# Designing a nanobody against a molybdenum cofactor carrier

The target is a bacterial molybdenum cofactor carrier.

Target sequence: MMTEPTYLPQRIISGGQTGADRAALDAAIELNIPHGGFVPARRRAEDGPISDHYDVTELPTDSYDERTEQNVLAADATLIVSVGALTGGSATTKRLARRHGKECLHVNLERLSDDEAVRVLREWLAEARPAVLNVAGPRESTTPGIYDRVRTLLRAALSP

Starting nanobody, numbered sequentially rather than by an antibody scheme: QVQLVESGGGLVQPGRSLRLSCAASGYTSSNYYMAWYRQAPGKQRELVASIYIGDRTSYADSVKGRFTISRDNGKNTVYLQMNSLKPEDTAVYYCNVGDLLYWGQGTQVTVSS

Modelled complex:
Amino acid sequence: MMTEPTYLPQRIISGGQTGADRAALDAAIELNIPHGGFVPARRRAEDGPISDHYDVTELPTDSYDERTEQNVLAADATLIVSVGALTGGSATTKRLARRHGKECLHVNLERLSDDEAVRVLREWLAEARPAVLNVAGPRESTTPGIYDRVRTLLRAALSP
Amino acid sequence: QVQLVESGGGLVQPGRSLRLSCAASGYTSSNYYMAWYRQAPGKQRELVASIYIGDRTSYADSVKGRFTISRDNGKNTVYLQMNSLKPEDTAVYYCNVGDLLYWGQGTQVTVSS
Repeated sequence: MMTEPTYLPQRIISGGQTGADRAALDAAIELNIPHGGFVPARRRAEDGPISDHYDVTELPTDSYDERTEQNVLAADATLIVSVGALTGGSATTKRLARRHGKECLHVNLERLSDDEAVRVLREWLAEARPAVLNVAGPRESTTPGIYDRVRTLLRAALSP
Repeated sequence: QVQLVESGGGLVQPGRSLRLSCAASGYTSSNYYMAWYRQAPGKQRELVASIYIGDRTSYADSVKGRFTISRDNGKNTVYLQMNSLKPEDTAVYYCNVGDLLYWGQGTQVTVSS
């Protein structure tokens, strides 16, 4: 049985927030995939200004929604990871991706085992082949533990 | 492949104006982040002006009121109108598209009496 080659985006971006966003940046760095993304004015995030360790671009707006839309537009495709149904900012991200005609995958870790999530993500990447992948999901305060789950998912799905 | 070509630089006297252009090819212009940076000799590259979704703009304090960024999405071109030029504006000016991803080769601006 022939295994599918792992598709690697050329760049992974996020909004830089705690939780899913930060996990995507850290996973990209650990995998030696270029990272980036647009973040609010003053590099705002719930745990304080986003570290200069991350190569992100500050927008002049305080609005998380405007930042989110810019990241959706800057990417070829958006991955949203959640535990449970999409709510709040994650639901907004899906609506924006649809409005702008961008490929979007929702991985619900409440419905998928870790192995299923990796397989679904790998299959989607092989199909959509985004050069720039945007990653979104809840912040750590809203969904404790999401950082570790998203980081693990991405490291597994984007490894040979 | 994305290509960025800057033009419009030159040598001018203080108080005069220049208009820089950056033509982009190999990408769609709608909804892109576009920016102008500059780098003076011995200094780090610094953000001068940016334009992003909704044609919202931002400027470095040192150029606010004197420089204007704009774009023509139909031509995939971003512009920097530089008025009331000062010797401290002397630098190589770089066009940037896509969150620091794509850069031009730069155009020299020299402001000297």

All structures and binding effects here are computed, not measured.

## CDR1 and CDR2 at the target's loop and helix

Step 1 puts serine in place of the binder's Tyr32 and tryptophan in place of Tyr52, which is predicted to strengthen binding. In CDR1, Tyr32 only grazes the target's Gln70, whereas serine hydrogen-bonds to it and rests against Leu73. In CDR2, tryptophan keeps tyrosine's contacts with the target's loop residues Leu59 and Pro60, and its broader ring also reaches Thr61 and the helical Glu66 and Gln70. Either change could be responsible. Both carry forward into the baseline, the best design so far.

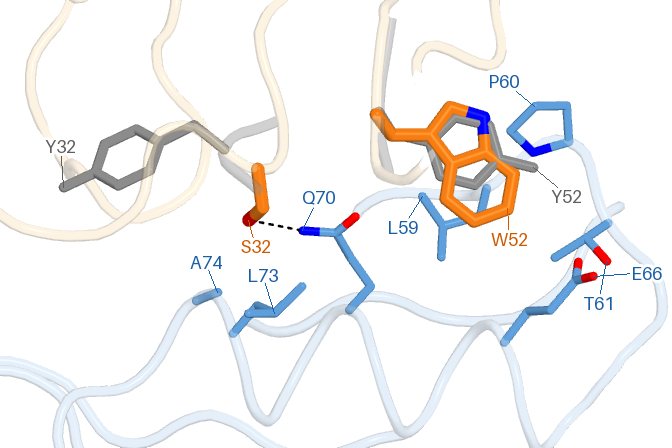
Trp52 and Ser32 near the target's Leu59, Pro60, Gln70 and Leu73, with old side chains gray, new ones orange and target residues blue. Here and below, any dashes link polar atoms that lie close in one sampled model; the text follows the consensus of the predictions, so the two can differ.

Step 2 tries asparagine in place of Ser32 and valine in place of Trp52. This form is predicted to grip the target far less tightly, and it has no reliable docked position. Valine is probably too short to span loop and helix as tryptophan does, and asparagine may not reproduce serine's hydrogen bond to Gln70.

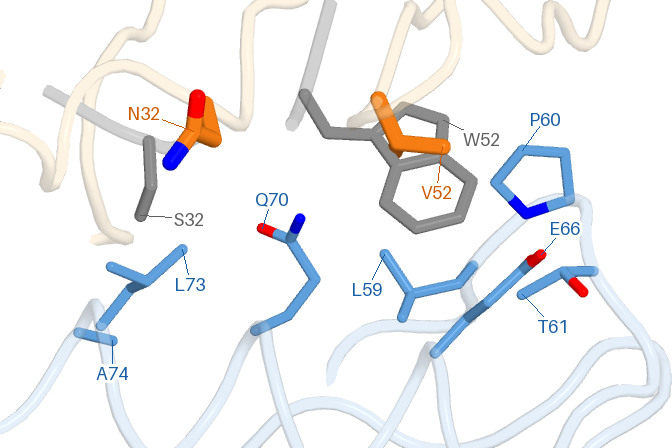
Valine in place of Trp52 and asparagine in place of Ser32, near the target's Leu59, Pro60, Gln70 and Leu73.

## CDR3 and the flanking CDR1 positions

Step 3 brings phenylalanine in place of Ser29 in CDR1 and leucine in place of Gly98 in CDR3. Affinity is estimated to be far below the baseline's, with no dependable binding orientation. The original residues only brush the target's Asp76 and Phe38, respectively, so little direct contact is at stake. The added bulk may not fit, or CDR3 may need glycine's backbone freedom.

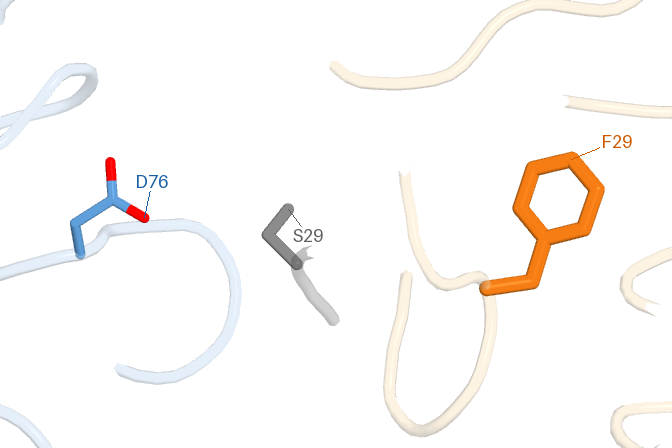
Phenylalanine in place of Ser29, overlaid on the baseline pose near the target's Asp76.

Step 4 combines leucine in place of Tyr27, valine in place of Ile53, methionine in place of Leu100 and tyrosine in place of Leu101. The predicted effect is about neutral. Position 27 has no lasting target contact either way. Val53 keeps isoleucine's contacts with the target's Glu69 and Leu73 and adds a backbone hydrogen bond to Gln70. Leu100 skims the target's Arg11, whereas Met100 lies against its Thr57 and forms a backbone hydrogen bond there. Tyr101 leans on Arg11 as leucine does. The extra contacts bring no clear gain, so the baseline stays.

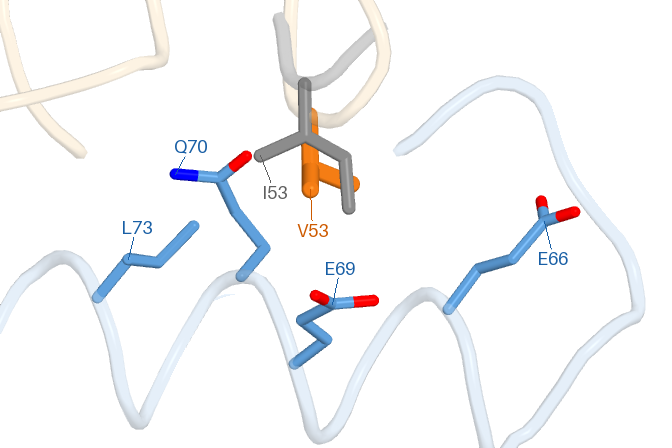
Valine in place of Ile53 beside the target's Glu66, Glu69, Gln70 and Leu73.

## Polar contacts and ring packing along the helix

Step 5 has threonine in place of Ser32 and serine in place of Arg56. With these, the binder is expected to grip worse. Threonine loses the hydrogen bond to the target's Gln70 and makes only glancing contact there and at Leu73. In CDR2, short, neutral serine gives up arginine's packing and salt bridge with the target's Glu66. Either loss could explain the drop.

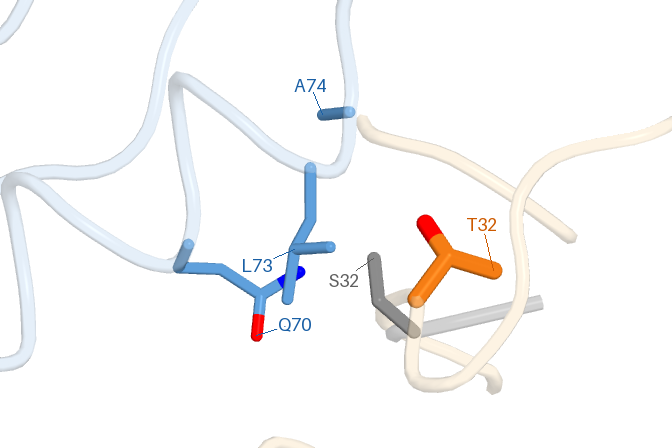
Threonine in place of Ser32 near the target's Gln70, Leu73 and Ala74.

Step 6 introduces tyrosine in place of Ser32, phenylalanine in place of Trp52, asparagine in place of Thr57 and isoleucine in place of Ser58. Together they are predicted to strengthen binding, and this becomes the baseline. The binder shifts, and the restored Tyr32 lies against the target's Glu69 and Leu73, giving up serine's bond to Gln70. Phe52 covers the same residues as tryptophan. Asn57 grazes the target's Pro60, where threonine had no steady contact, and Ile58 extends serine's Pro60 contact to Glu58.

Elsewhere, the binder's Ile53 moves from Glu69 and Leu73 to Glu66, Arg56 trades its packing against Glu66 for a hydrogen bond to Thr61, and Leu100 reaches the target's Ile13. No single change can take the credit.

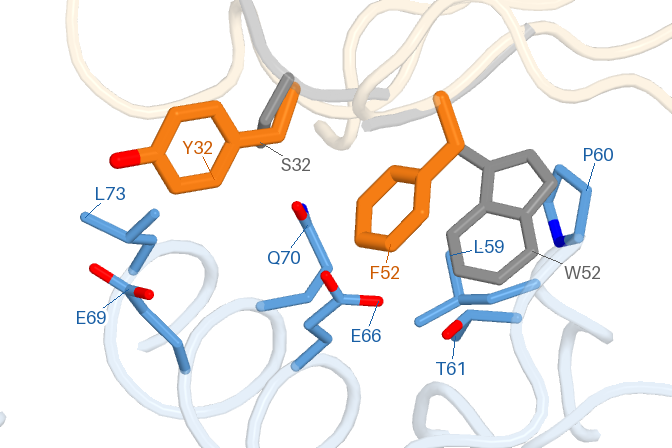
Phenylalanine in place of Trp52 and tyrosine in place of Ser32, with the old binder overlaid on the new pose, near the target's Leu59, Pro60, Glu69 and Leu73.

## The rim of the site and the target's strands

Step 7 places tyrosine in place of the binder's Asn57 and phenylalanine in place of its Tyr102. This form is modelled as gripping far less tightly and cannot be placed with confidence. Asn57 and Tyr102 make only faint contact with the target's Pro60 and Gln10, respectively, so the contacts don't explain the drop.

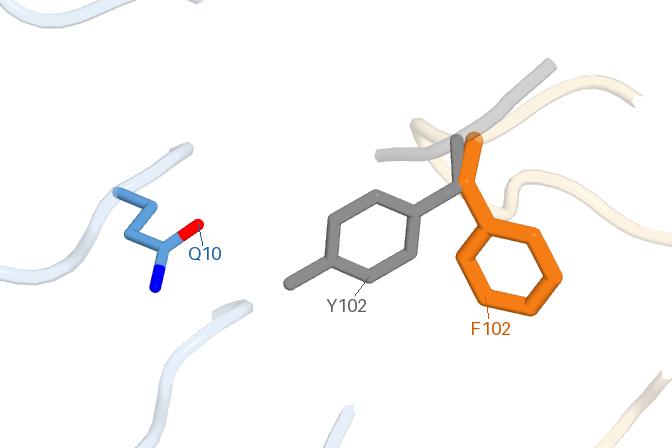
Phenylalanine in place of Tyr102, overlaid on the baseline pose beside the target's Gln10.

Step 8 uses alanine in place of Ser29 and arginine in place of Gly98. Estimated affinity is far lower than the baseline's, and the docking is uncertain. Ser29 now rests on the target's Leu73, while Gly98 sits just within reach of Phe38, Gln70 and Ala74. As with leucine earlier, a large side chain at 98 may have no room, though losing serine's hydroxyl could also matter.

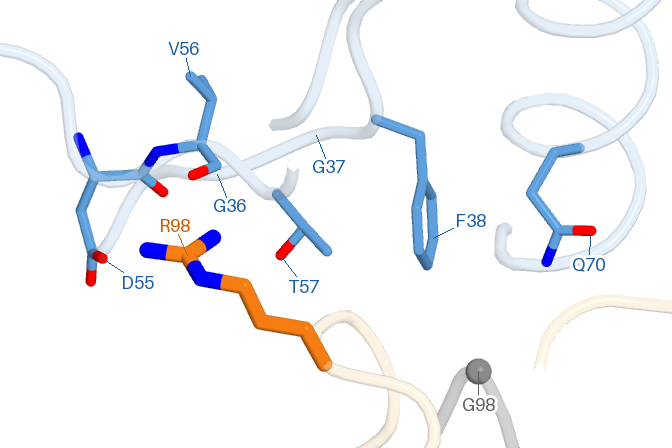
Arginine in place of Gly98, overlaid on the baseline pose near the target's Gly37, Phe38, Thr57 and Gln70.

Step 9 takes aspartate in place of Phe52, threonine in place of Asn57, alanine in place of Ile58 and isoleucine in place of Leu100. The predicted effect is strongly unfavorable, with no trustworthy pose. Aspartate is a likely culprit, since it removes the ring over the target's Leu59 and Pro60 and brings negative charge near Glu66. Isoleucine's different branching might also disturb Leu100's fit against the target's Ile13, Phe38 and Ala74, or its backbone hydrogen bond to Arg11. The two smaller-scale contacts, from 57 and 58 near Pro60, cannot be judged separately.

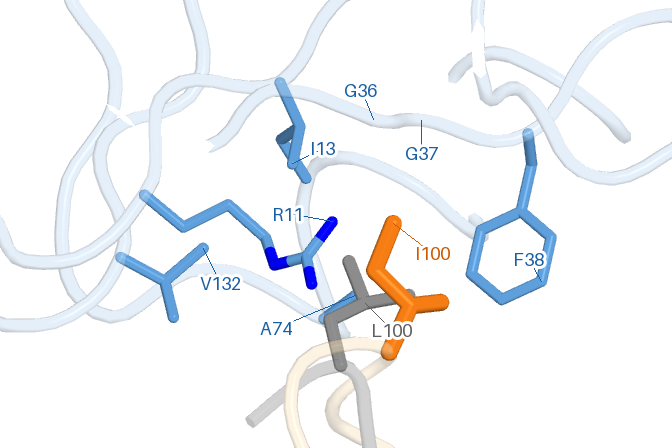
Isoleucine in place of Leu100 among the target's Arg11, Ile13, Phe38 and Ala74.

## Around the target's Phe38 and Pro60

Step 10 sets isoleucine in place of Tyr33 and lysine in place of Gly98. With these, the binder is predicted to grip far worse, and no convincing complex emerges. Tyr33 in CDR1 lies across the target's Phe38, Thr57 and Leu59, a surface that isoleucine probably cannot cover as a flat ring does. Lysine again adds bulk where glycine sits close to Phe38.

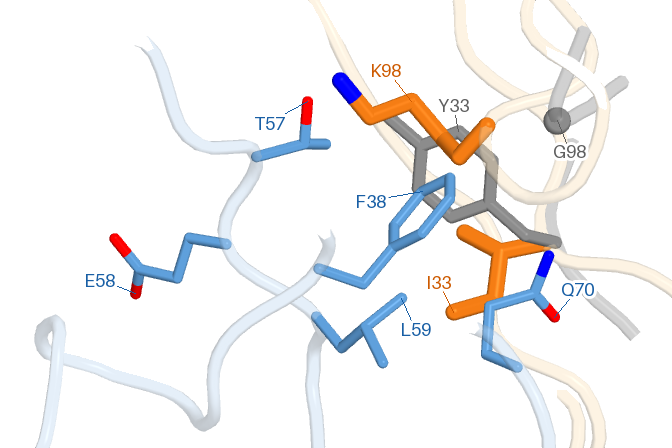
Isoleucine in place of Tyr33 and lysine in place of Gly98, overlaid on the baseline pose near the target's Phe38, Thr57 and Leu59.

Step 11 puts lysine in place of Arg56 and alanine in place of Ile58, which is predicted to strengthen binding. Both join the baseline. Lysine keeps the salt bridge to the target's Glu66 and the hydrogen bond to Thr61, and it also nestles against Pro60 and Thr61. Alanine gives up isoleucine's contact with Glu58 and only brushes Pro60. The slimmer pair may let CDR2 settle more comfortably on this loop. Evidently position 58 can do without bulk here, which makes alanine a less likely cause of the drop in step 9.

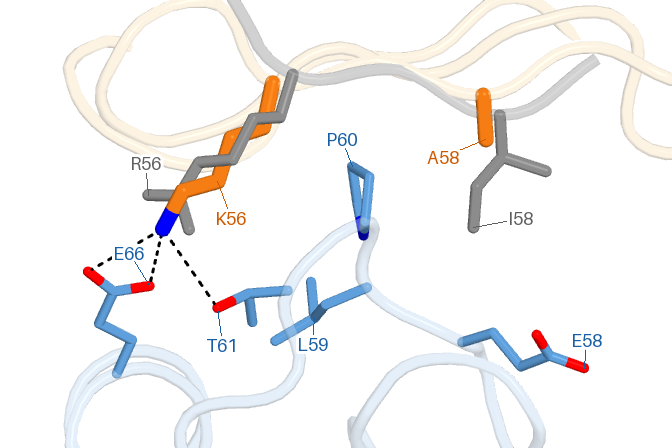
Lysine in place of Arg56 and alanine in place of Ile58 beside the target's Glu58, Pro60, Thr61 and Glu66.

## CDR1 and CDR3 on the helix and strands

Step 12 tries aspartate in place of Ser29 and lysine in place of Tyr32. This form is expected to grip far less tightly, and its placement is unreliable. In the baseline, both positions touch the target's Leu73, and Tyr32 also lies along Glu69 and now hydrogen-bonds to it. Lysine could in principle pair with Glu69, but two charged groups probably make poor neighbors for leucine.

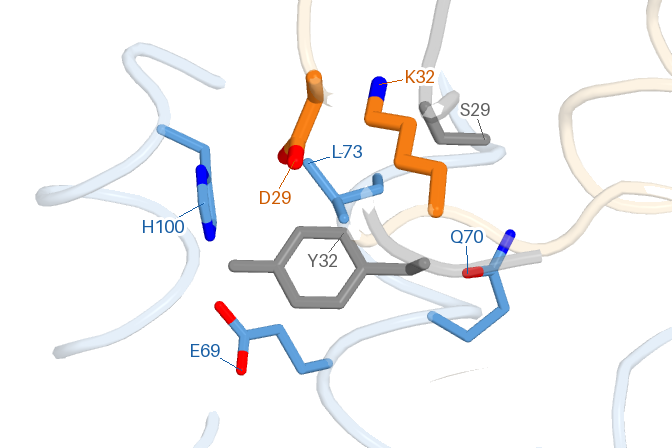
Lysine in place of Tyr32 and aspartate in place of Ser29, overlaid on the baseline pose near the target's Glu69, Leu73 and His100.

Step 13 combines leucine in place of Tyr33, histidine in place of Phe52, arginine in place of Leu100 and glutamine in place of Leu101. Affinity is estimated to fall far below the baseline's, with no well-defined pose. Tyr33's ring is gone, and the ring at 52 becomes smaller and more polar. In the baseline, Leu100 meets the target's Arg11, Ile13 and Phe38, and Leu101 meets Gln10, Ala131 and Val132. Polar replacements probably suit these largely greasy patches poorly, and arginine could repel Arg11.

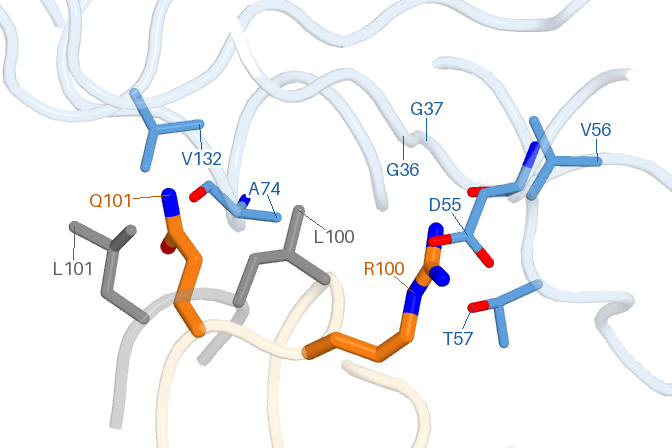
Arginine in place of Leu100 and glutamine in place of Leu101, overlaid on the baseline pose near the target's Gly37, Thr57, Ala74 and Val132.

Step 14 has arginine in place of Tyr32 and phenylalanine in place of Ser50. The computed effect is strongly unfavorable. The binder shifts, and Arg32 loses tyrosine's contacts with Glu69 and ends up near the target's Lys102, a like charge. Phe50 in CDR2 covers Leu59 and Pro60, where serine only skims Pro60, but Tyr33 loses Leu59 and Phe52 loses Thr61 and Glu66. The new ring may be displacing the existing ones. Ile53 gains Glu69, and the binder's Asp99 gains Phe38 and a hydrogen bond to the Gly37 backbone, apparently without compensating.

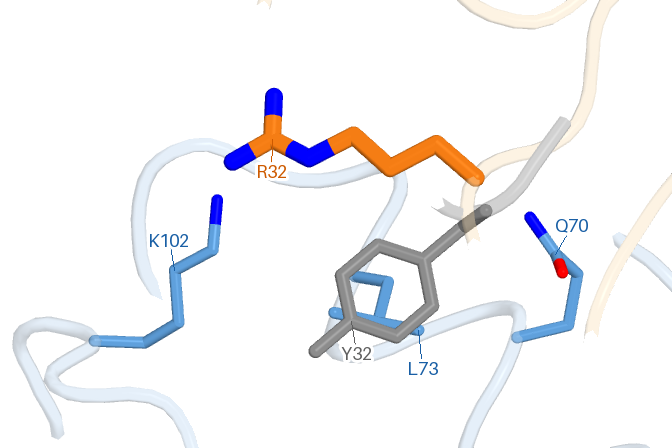
Arginine in place of Tyr32, with the old binder overlaid on the new pose, near the target's Gln70, Leu73 and Lys102.

Step 15 uses threonine in place of Tyr33 and tryptophan in place of Leu100. With these, the binder is predicted to grip far worse and finds no credible docking. Threonine is probably too small to match tyrosine's reach across the target's Phe38, Thr57, Leu59 and Gln70. Tryptophan may be too large for leucine's spot beside Arg11, Ile13 and Phe38.

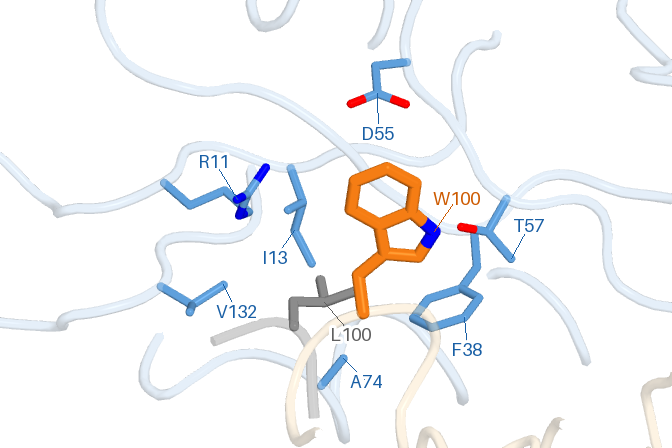
Tryptophan in place of Leu100, overlaid on the baseline pose among the target's Arg11, Ile13 and Phe38.

## The whole interface

The best design is the baseline from step 11, with a confidently modelled interface and far better predicted binding than the start. Its net changes are all in CDR2: phenylalanine in place of Tyr52, lysine in place of Arg56, asparagine in place of Thr57 and alanine in place of Ser58.

Final sequence: QVQLVESGGGLVQPGRSLRLSCAASGYTSSNYYMAWYRQAPGKQRELVASIFIGDKNAYADSVKGRFTISRDNGKNTVYLQMNSLKPEDTAVYYCNVGDLLYWGQGTQVTVSS

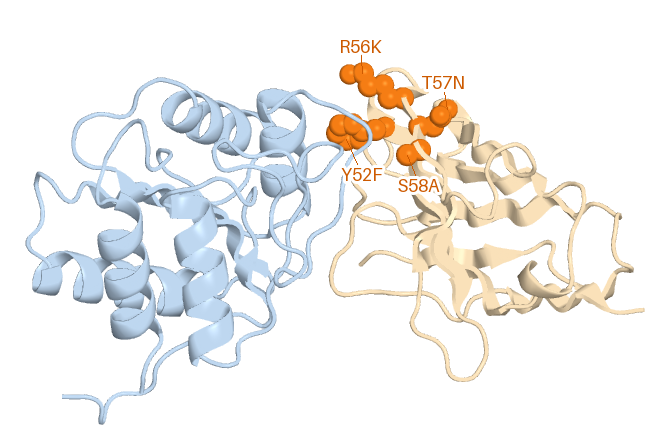
The final complex, with the target pale blue, the binder pale orange and side chains that differ from the start as orange spheres.

Every step changes several residues, so preferences at single positions are inferences. The predictions favor two aromatic anchors on the binder: tyrosine at 33 over the target's Phe38, Thr57 and Leu59, and phenylalanine or tryptophan at 52, spanning from Leu59 and Pro60 to Glu66 and Gln70. A long, positive side chain at 56, lysine in the best design, pairs with Glu66 beside the binder's Ile53. Tyr32 and Ser29 cover the target's Leu73, with serine also workable at 32 in an earlier pose. The binder's Leu100 and Leu101 supply hydrophobic contact around the target's Ile13 and Val132, and position 58 can stay small.

The predictions argue against losing either anchor, replacing Gly98 with a large residue, or putting charge at 29, 32, 52 or 100. Added bulk at 29, 50 or 57, and tryptophan at 100, also appear only in variants predicted to bind far worse.